# Substitutions in a minibinder against a Shimia YdhG-like protein

The target, a YdhG-like domain-containing protein from Shimia: MPPKYPSDIETTIAGWPEAAKTCFHALRKVIFQTAASNSAVGTLEEVLKWGEPSFLTSQTRSGTTLRISWKPKTPDEIGVFVICRTDMLKQVRALYPEAFRYEGTRAAYLPLSHPIPEEAVAYLAMRAQTYHLETR

The starting design, a 90-residue minibinder: SKAKAALMLDILEDIDYVYAKGLVKEAKKIKKKVLKLAKKTDSLEEIYQLFIKLLEKLAKKVTDKDIKAATKNQIKYFKKELKKLVKENQ

Modelled complex:
């Protein structure tokens, strides 16, 4: 079971549309389930970074930060963000070319109007959560 | 040291955020300064203090309200982490 939202995360998402909150909850569930399935990842830390809900492998340092954000400028999408200037999203896109709207090396967008693509989200989460293990 | 490497990874991720927001010149300048200091010191406190100072300069320079607010949140985040470090070293 994913843990309850930290209070600052709860406050941040309270201002989002209901559809964005629903997508956030679904994304969050998959992200925590993915971490739980791999003992090398450990317990994720959930915190605001740059004002955005963020998921850190702070116990193990096995991976890199995942961020989720909804912005009024793109009101019908929610974004899942990884560190930029890596091959991570290229690799996700190779397996799941239709799962996300990919933007640059950092952003994977999802429409609020559709169920999230759980398998693709799990793969993206796994790649982010184990990023530093793959370079070893 | 492992603690220094972990801090540098965190800082480099934040510099990538600045880059991703289109602040390429600023990101490159911040990266250069932080890497230069990291070569000269193993003091986590000094590295935290420099990065906080650089983020404060960035927040003053940035005109976009959303980016400025996000930068201020990140300053708060690193100030909290520095306080934890100082407390742990007591």
């Amino acid at each position: 079971m994913p843990p309850k939202y930290p209070s600052d995360i709860e406050t941040t998402i309270a201002g989002w549309p209901e559809a964005a909150k629903t997508c956030f909850h679904a994304l969050r569930k998959v992200i925590f389930q993915t971490a739980a399935s791999n003992s090398a990842v450990g317990t994720l830390e959930e915190v605001l970074k740059w004002g955005e809900p963020s998921f850190l492998t702070s116990q193990t340092r096995s991976g890199t930060t995942l961020r989720i954000s909804w912005k009024p400028k793109t009101p019908d999408e929610i974004g899942v963000f990884v560190i930029c200037r890596t091959d991570m999203l290229k690799q996700v896109r190779a397996l799941y070319p239709e799962a996300f709207r990919y933007e640059g090396t950092r952003a994977a967008y999802l429409p609020l109007s559709h169920p999230i693509p759980e398998e693709a989200v799990a793969y993206l989460a796994m790649r982010a959560q184990t990023y530093h293990l793959e370079t070893r | 040291s492992k603690a220094k490497a972990a801090l540098m990874l965190d800082i480099l991720e934040d510099i990538d955020y600045v880059y991703a927001k289109g602040l390429v010149k600023e990101a490159k300048k911040i990266k250069k300064k932080v890497l230069k200091l990291a070569k000269k010191t193993d003091s986590l406190e000094e590295i935290y203090q420099l990065f906080i100072k650089l983020l404060e300069k960035l927040a003053k320079k940035v005109t976009d309200k959303d980016i400025k607010a996000a930068t201020k949140n990140q300053i708060k985040y690193f100030k909290k982490e520095l306080k934890k470090l100082v407390k742990e070293n007591q």

The site comprised a target strand bearing Lys49, the adjoining loop with Trp50 and Gly51, and further loops spanning Arg61 to Thr65 and Ile83 to Arg85, with Arg67 and Arg106 nearby. The binder met it mainly through helices 1 and 4.

Nothing was measured: all structures and outcomes here are computer predictions. Each mutant was built from and compared with the baseline, the best design up to that point, which began as the starting design.

## p.Thr71Ile and p.Gln74Trp

In binder helix 4, Thr71 rested against target Trp50, while Gln74 touched target Lys49 and Trp50 and hydrogen-bonded to the latter's backbone. The mutant was predicted to bind far worse. No reliable complex emerged, so crowding by the larger side chains was only a guess.

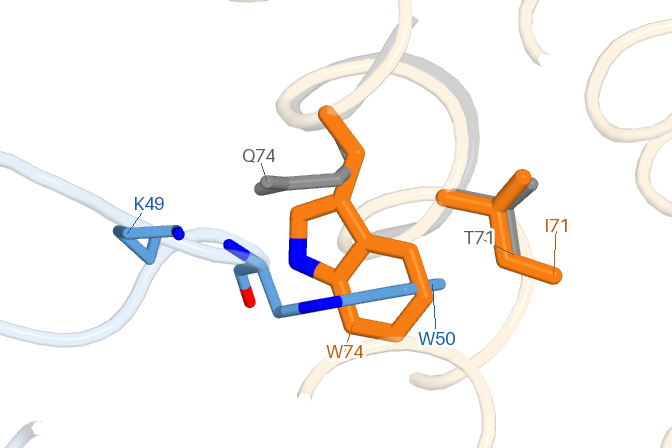
Binder p.Thr71Ile and p.Gln74Trp overlaid on the baseline pose by target Lys49 and Trp50, with old side chains gray, new ones orange and target residues blue. Only one of the repeated predictions is pictured each time, with dashes for its possible hydrogen bonds; only those that persist from model to model count as bonds in the text.

## p.Ala70Phe

Ala70, also in binder helix 4, touched target Trp50 with its methyl group. Phenylalanine there brought a large predicted loss. The binder's placement became uncertain, perhaps because a rigid ring could not fit beside the target's indole.

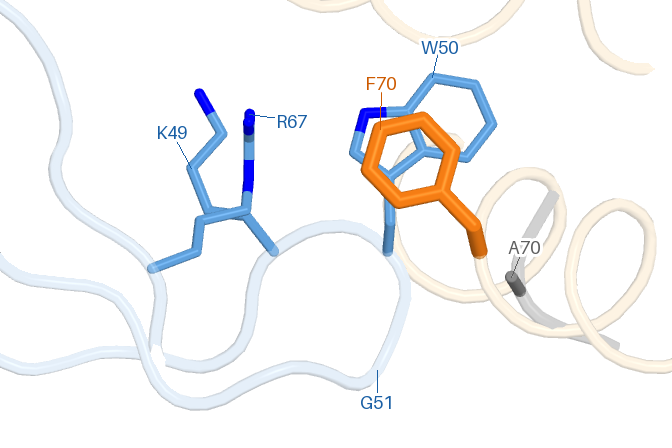
Binder p.Ala70Phe overlaid on the baseline pose near target Lys49, Trp50, Gly51 and Arg67.

## p.Ala70Asn

The same methyl next to target Trp50 gave way to a small amide. This mutant scored below the baseline. Asn70 kept the contact and added a hydrogen bond to the Trp50 backbone, which may not have repaid the cost of stripping water from a polar group.

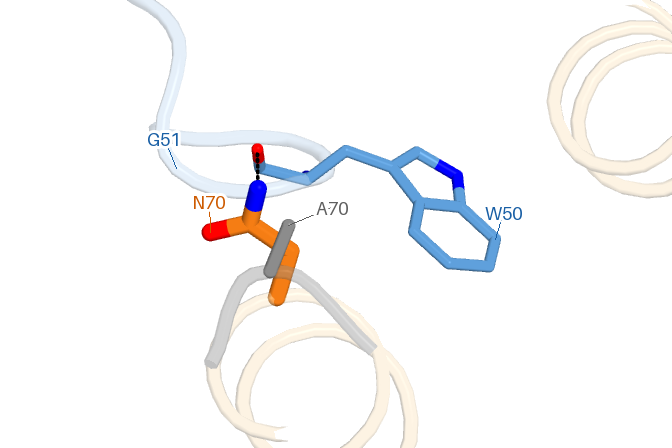
Binder p.Ala70Asn with target Trp50 and Gly51.

## p.Glu13Asp

Glu13, in binder helix 1, lay against target Thr64 and Ile83 and hydrogen-bonded to the side chain and backbone of Thr65. The shorter acid ranked worse. In a shifted pose, Asp13 left Thr65 for salt bridges with target Arg67 and Arg106, and binder Asp10 switched from target Arg61 to Lys49. In this background, the new pairings apparently did not make up for those lost.

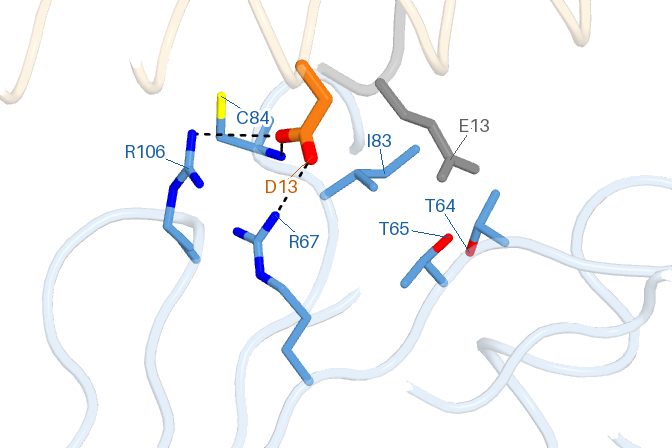
Binder p.Glu13Asp with target Thr64, Thr65, Arg67, Ile83, Cys84 and Arg106.

## p.Glu13Gln and p.Asp14Tyr

Binder Glu13 held target Thr65, while neighboring Asp14 formed a salt bridge with target Lys49 and both touched and hydrogen-bonded to Trp50. Replacing the pair caused a steep predicted loss. No dependable pose remained. Removing two acids from a basic site was a plausible cause, but their shares could not be separated.

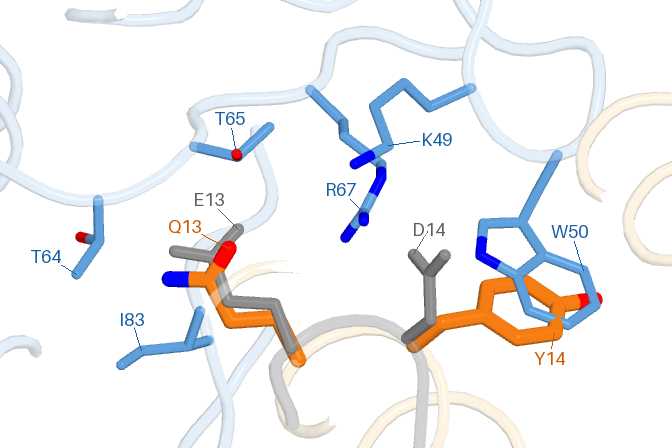
Binder p.Glu13Gln and p.Asp14Tyr overlaid on the baseline pose near target Lys49, Trp50, Thr65 and Ile83.

## p.Asp10Trp and p.Tyr17Gln

On binder helix 1, Asp10 paired with target Arg61 and Tyr17 leaned on target Trp50. The mutant was predicted to bind worse. Trp10 and Gln17 touched the same partners, but the pose moved and binder Asn73 lost its bonds to the target's Trp50 loop. Either the missing charge or the missing ring could have been responsible.

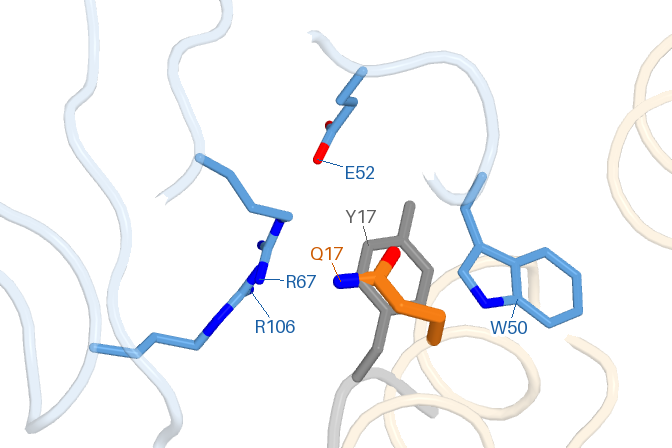
Binder p.Tyr17Gln with target Trp50, Glu52, Arg67 and Arg106.

## p.Glu13Val and p.Gln74Met

Binder Glu13 and Gln74 hydrogen-bonded to target Thr65 and Trp50, respectively. With both made nonpolar, the design scored far below the baseline. Val13 only grazed target Thr64, Arg67 and Ile83, while Met74 still lay against Lys49 and Trp50. Losing polar anchors on both helices probably mattered, though neither substitution was isolated.

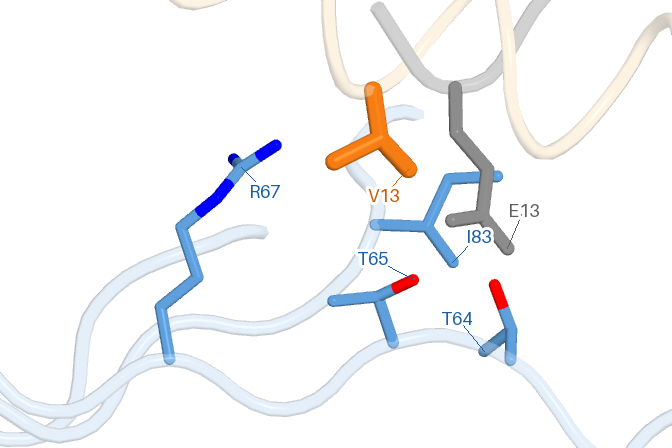
Binder p.Glu13Val with target Thr64, Thr65, Arg67 and Ile83.

## p.Thr71Met and p.Asn73Tyr

Binder Thr71 touched target Trp50, and Asn73, further along helix 4, hydrogen-bonded to the backbone of target Trp50 and Gly51. The ranking was about level. Met71 stayed against Trp50, and Tyr73 spread over target Leu48, Trp50 and Gly51, possibly trading hydrogen bonds for surface contact.

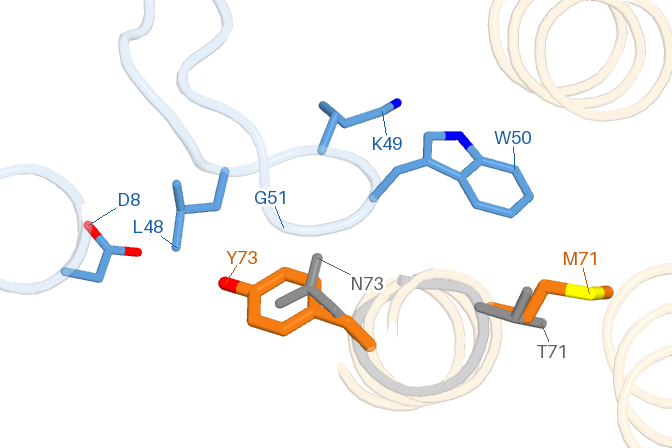
Binder p.Thr71Met and p.Asn73Tyr with target Asp8, Leu48, Lys49, Trp50 and Gly51.

## p.Lys21Glu

Lys21, in binder helix 1, had no lasting contact with the target. Reversing its charge left predicted binding essentially unchanged. Glu21 reached target Arg106, but a salt bridge at the rim, competing with water, may have been worth little.

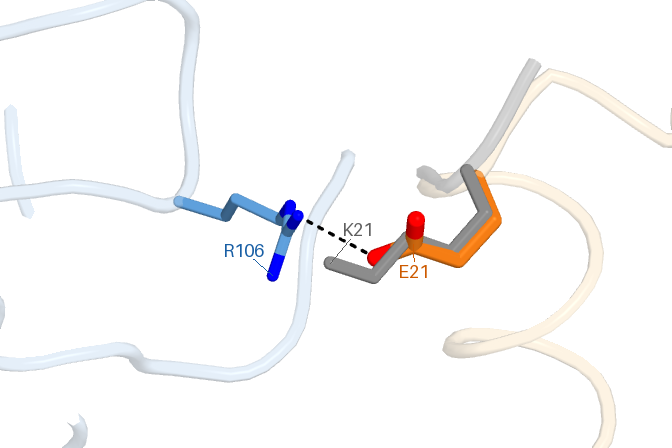
Binder p.Lys21Glu with target Arg106.

## p.Tyr19Phe

Binder Tyr19, in helix 1, rested on target Arg85. Without its hydroxyl, the design scored much like the baseline. Phe19 merely brushed the arginine, suggesting that this contact contributed little.

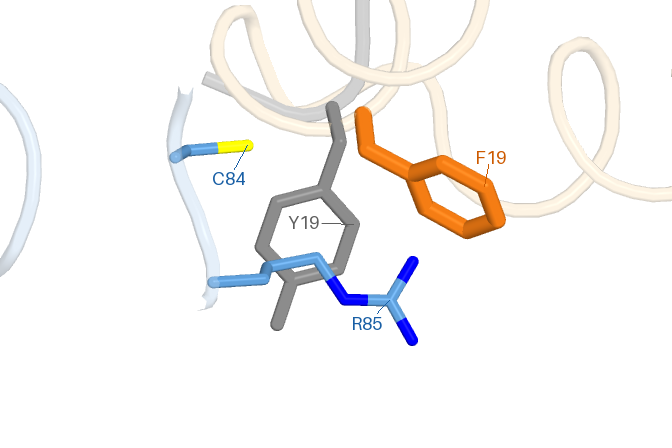
Binder p.Tyr19Phe with target Cys84 and Arg85.

## p.Glu13Arg and p.Asp16Tyr

Binder Glu13 bonded to target Thr65, and Asp16, a turn along the helix, touched target Cys84. The mutant ranked far worse. Its docking was unreliable. Arginine may have been repelled by the target's nearby arginines, but the tyrosine could also have contributed.

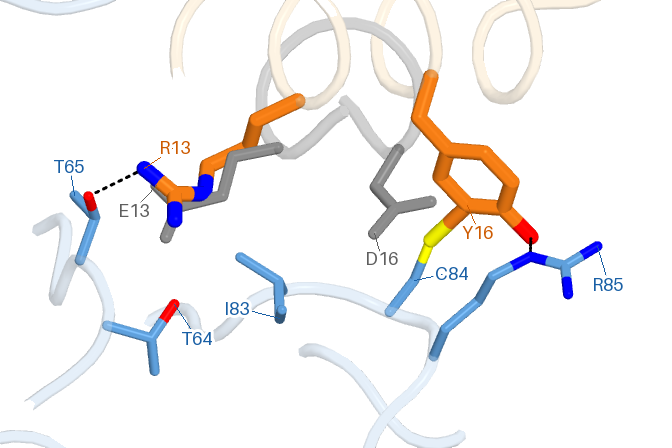
Binder p.Glu13Arg and p.Asp16Tyr with target Thr64, Thr65, Ile83, Cys84 and Arg85.

## p.Asn73Asp

The amide of binder Asn73 bonded to the backbone of target Trp50 and Gly51. Swapping it for an acid gave no clear predicted gain or loss. Asp73 only touched Gly51. As with the tyrosine mutant, the hydrogen bonds seemed dispensable.

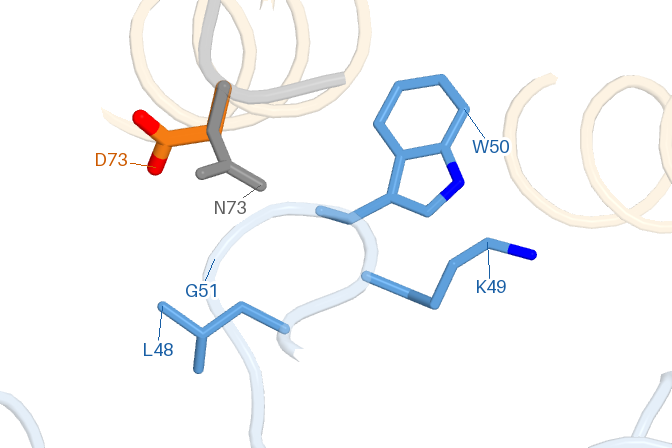
Binder p.Asn73Asp with target Leu48, Lys49, Trp50 and Gly51.

## p.Ala70Leu

Binder Ala70, beside target Trp50, was enlarged to a branched aliphatic residue. The mutant ranked about the same. Leu70 kept the contact, while binder Tyr17 gained a hydrogen bond to target Glu52 and binder Asn73 lost its backbone bonds. Leucine, more pliable than phenylalanine and less polar than asparagine, was presumably easier to accommodate.

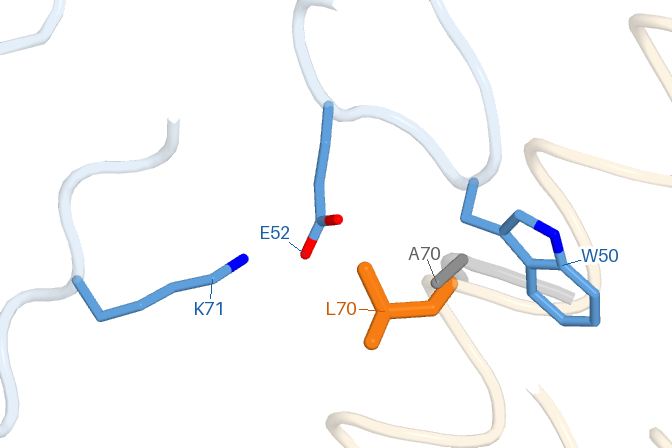
Binder p.Ala70Leu with target Trp50, Glu52 and Lys71.

## p.Asp10Glu and p.Ala20Ser

In binder helix 1, Asp10 formed a salt bridge with target Arg61, and Ala20 touched target Arg106. This mutant was predicted to bind better and became the baseline, carrying both substitutions forward. Glu10 paired with target Lys49, Ser20 settled against target Cys84, and binder Asp16 gained a hydrogen bond to the Cys84 backbone. The helix may have been better secured at both places, but neither substitution could be credited alone.

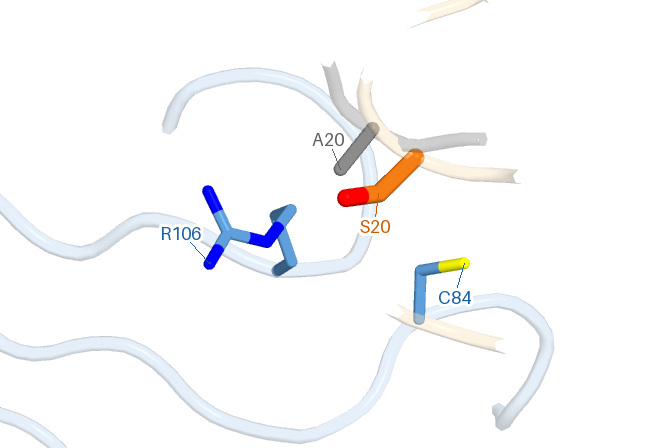
Binder p.Ala20Ser with target Cys84 and Arg106.

## p.Glu13Asp, alongside Glu10 and Ser20

In the new baseline, binder Glu13 still touched target Thr64 and Ile83 and bonded to Thr65. Shortening it made little difference to the score. This time Asp13 kept both hydrogen bonds to Thr65 and the contact with Ile83. Retaining that anchor may explain why the same substitution fared differently in this background.

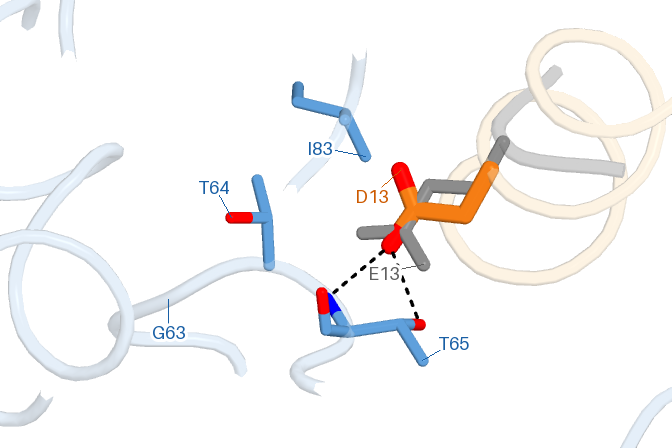
Binder p.Glu13Asp with target Gly63, Thr64, Thr65 and Ile83.

## p.Asp14Tyr

Binder Asp14 linked target Lys49 and Trp50 through a salt bridge and a hydrogen bond. Tyrosine alone produced a large predicted loss. No trustworthy pose was found, probably because a bulky neutral ring could not replace a compact acid. This substitution might therefore have sufficed to disrupt the earlier double mutant containing it.

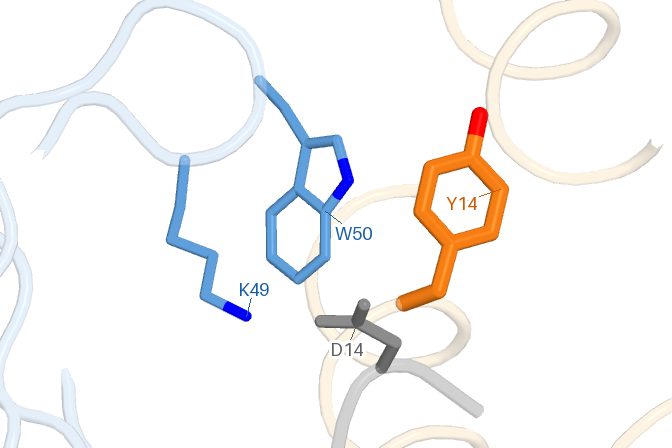
Binder p.Asp14Tyr with target Lys49 and Trp50.

## p.Gln74Glu

Binder Gln74 lay against target Lys49 and Trp50 and bonded to the Trp50 backbone. The mutant scored above the baseline and replaced it. Glu74 preserved those contacts and added a salt bridge to Lys49. The predicted gain likely came from adding a complementary charge with almost no change in shape.

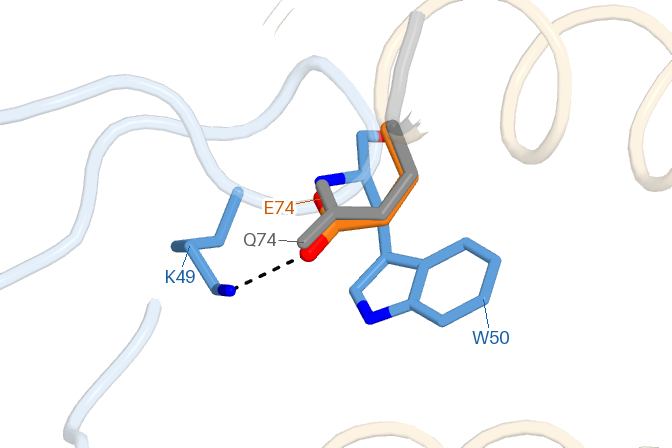
Binder p.Gln74Glu with target Lys49 and Trp50.

## p.Asp14Gln and p.Asp16Ser

Binder Asp14 engaged target Lys49 and Trp50, while Asp16 bonded to the target's Cys84 backbone and touched Arg85. Neutralizing both made the design rank far worse. Gln14 kept a hydrogen bond to Trp50 but lost the salt bridge, and Ser16 scarcely reached target Arg106. The binder shifted, pulling Glu13 off target Thr64 and the Thr65 side chain. The result fitted a need for acid at position 14, without isolating it.

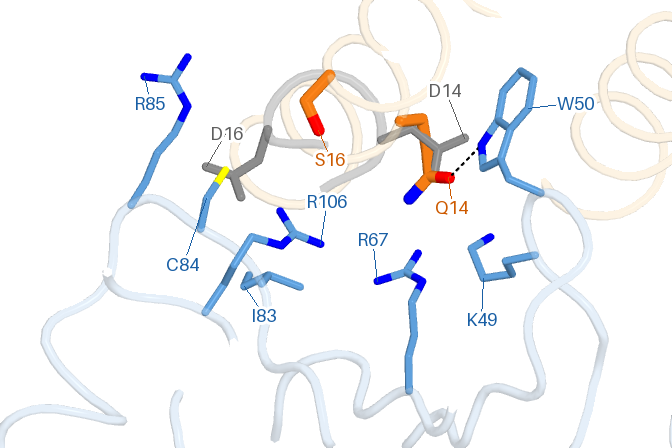
Binder p.Asp14Gln and p.Asp16Ser with target Lys49, Trp50, Cys84, Arg85 and Arg106.

## p.Asp16Trp and p.Tyr17Asp

Binder Asp16 held the target's Cys84 backbone, and Tyr17 lay against target Trp50 and Arg67. The mutant was predicted to bind worse. Trp16 found no stable partner, while Asp17 left Trp50 for salt bridges with target Arg67 and Arg106. The pose moved and binder Glu13 again lost its bond to the target's Thr65 side chain, so the new ion pairs apparently did not offset the losses.

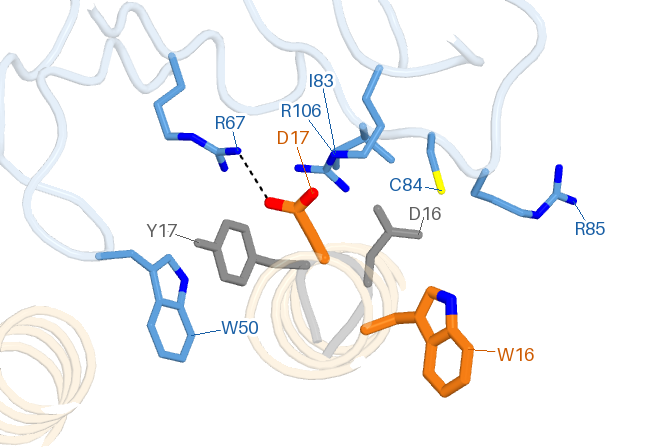
Binder p.Asp16Trp and p.Tyr17Asp with target Trp50, Arg67, Cys84, Arg85 and Arg106.

## The final design and the target's preferences

The best design combined p.Asp10Glu, p.Ala20Ser and p.Gln74Glu. It ranked better than the start, and its interface was predicted with confidence.

Final sequence: SKAKAALMLEILEDIDYVYSKGLVKEAKKIKKKVLKLAKKTDSLEEIYQLFIKLLEKLAKKVTDKDIKAATKNEIKYFKKELKKLVKENQ

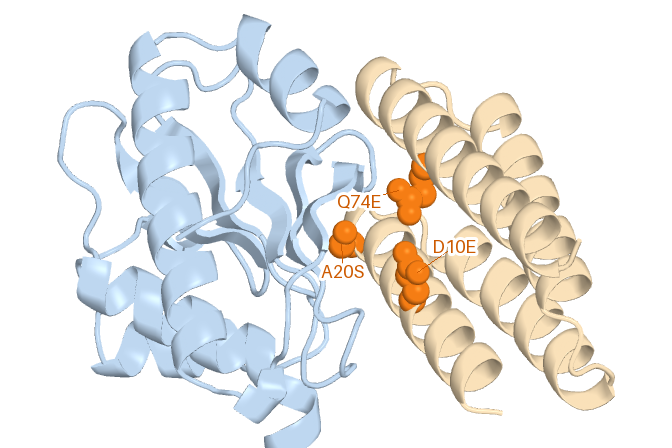
The whole final complex, with the target pale blue, the binder pale orange and side chains differing from the start as orange spheres.

The predictions favored acids around target Lys49, supplied by binder Glu10, Asp14 and Glu74, with single substitutions supporting the last two. They also favored enclosing target Trp50 with binder Tyr17, Val18, Thr71 and a nonpolar, nonaromatic residue at position 70. Binder position 13 did best as an acid bonded to target Thr65. Asp16 and Ser20 lay along target Cys84, although neither was tested alone. Binder positions 19, 21 and 73 tolerated the changes tried.

The predictions argued against aromatic rings at binder positions 14 and 70, asparagine at 70, and combinations that removed acids from helix 1. New salt bridges to target Arg67 or Arg106 brought no predicted gain, and accompanied predicted losses when the binder moved out of its pose.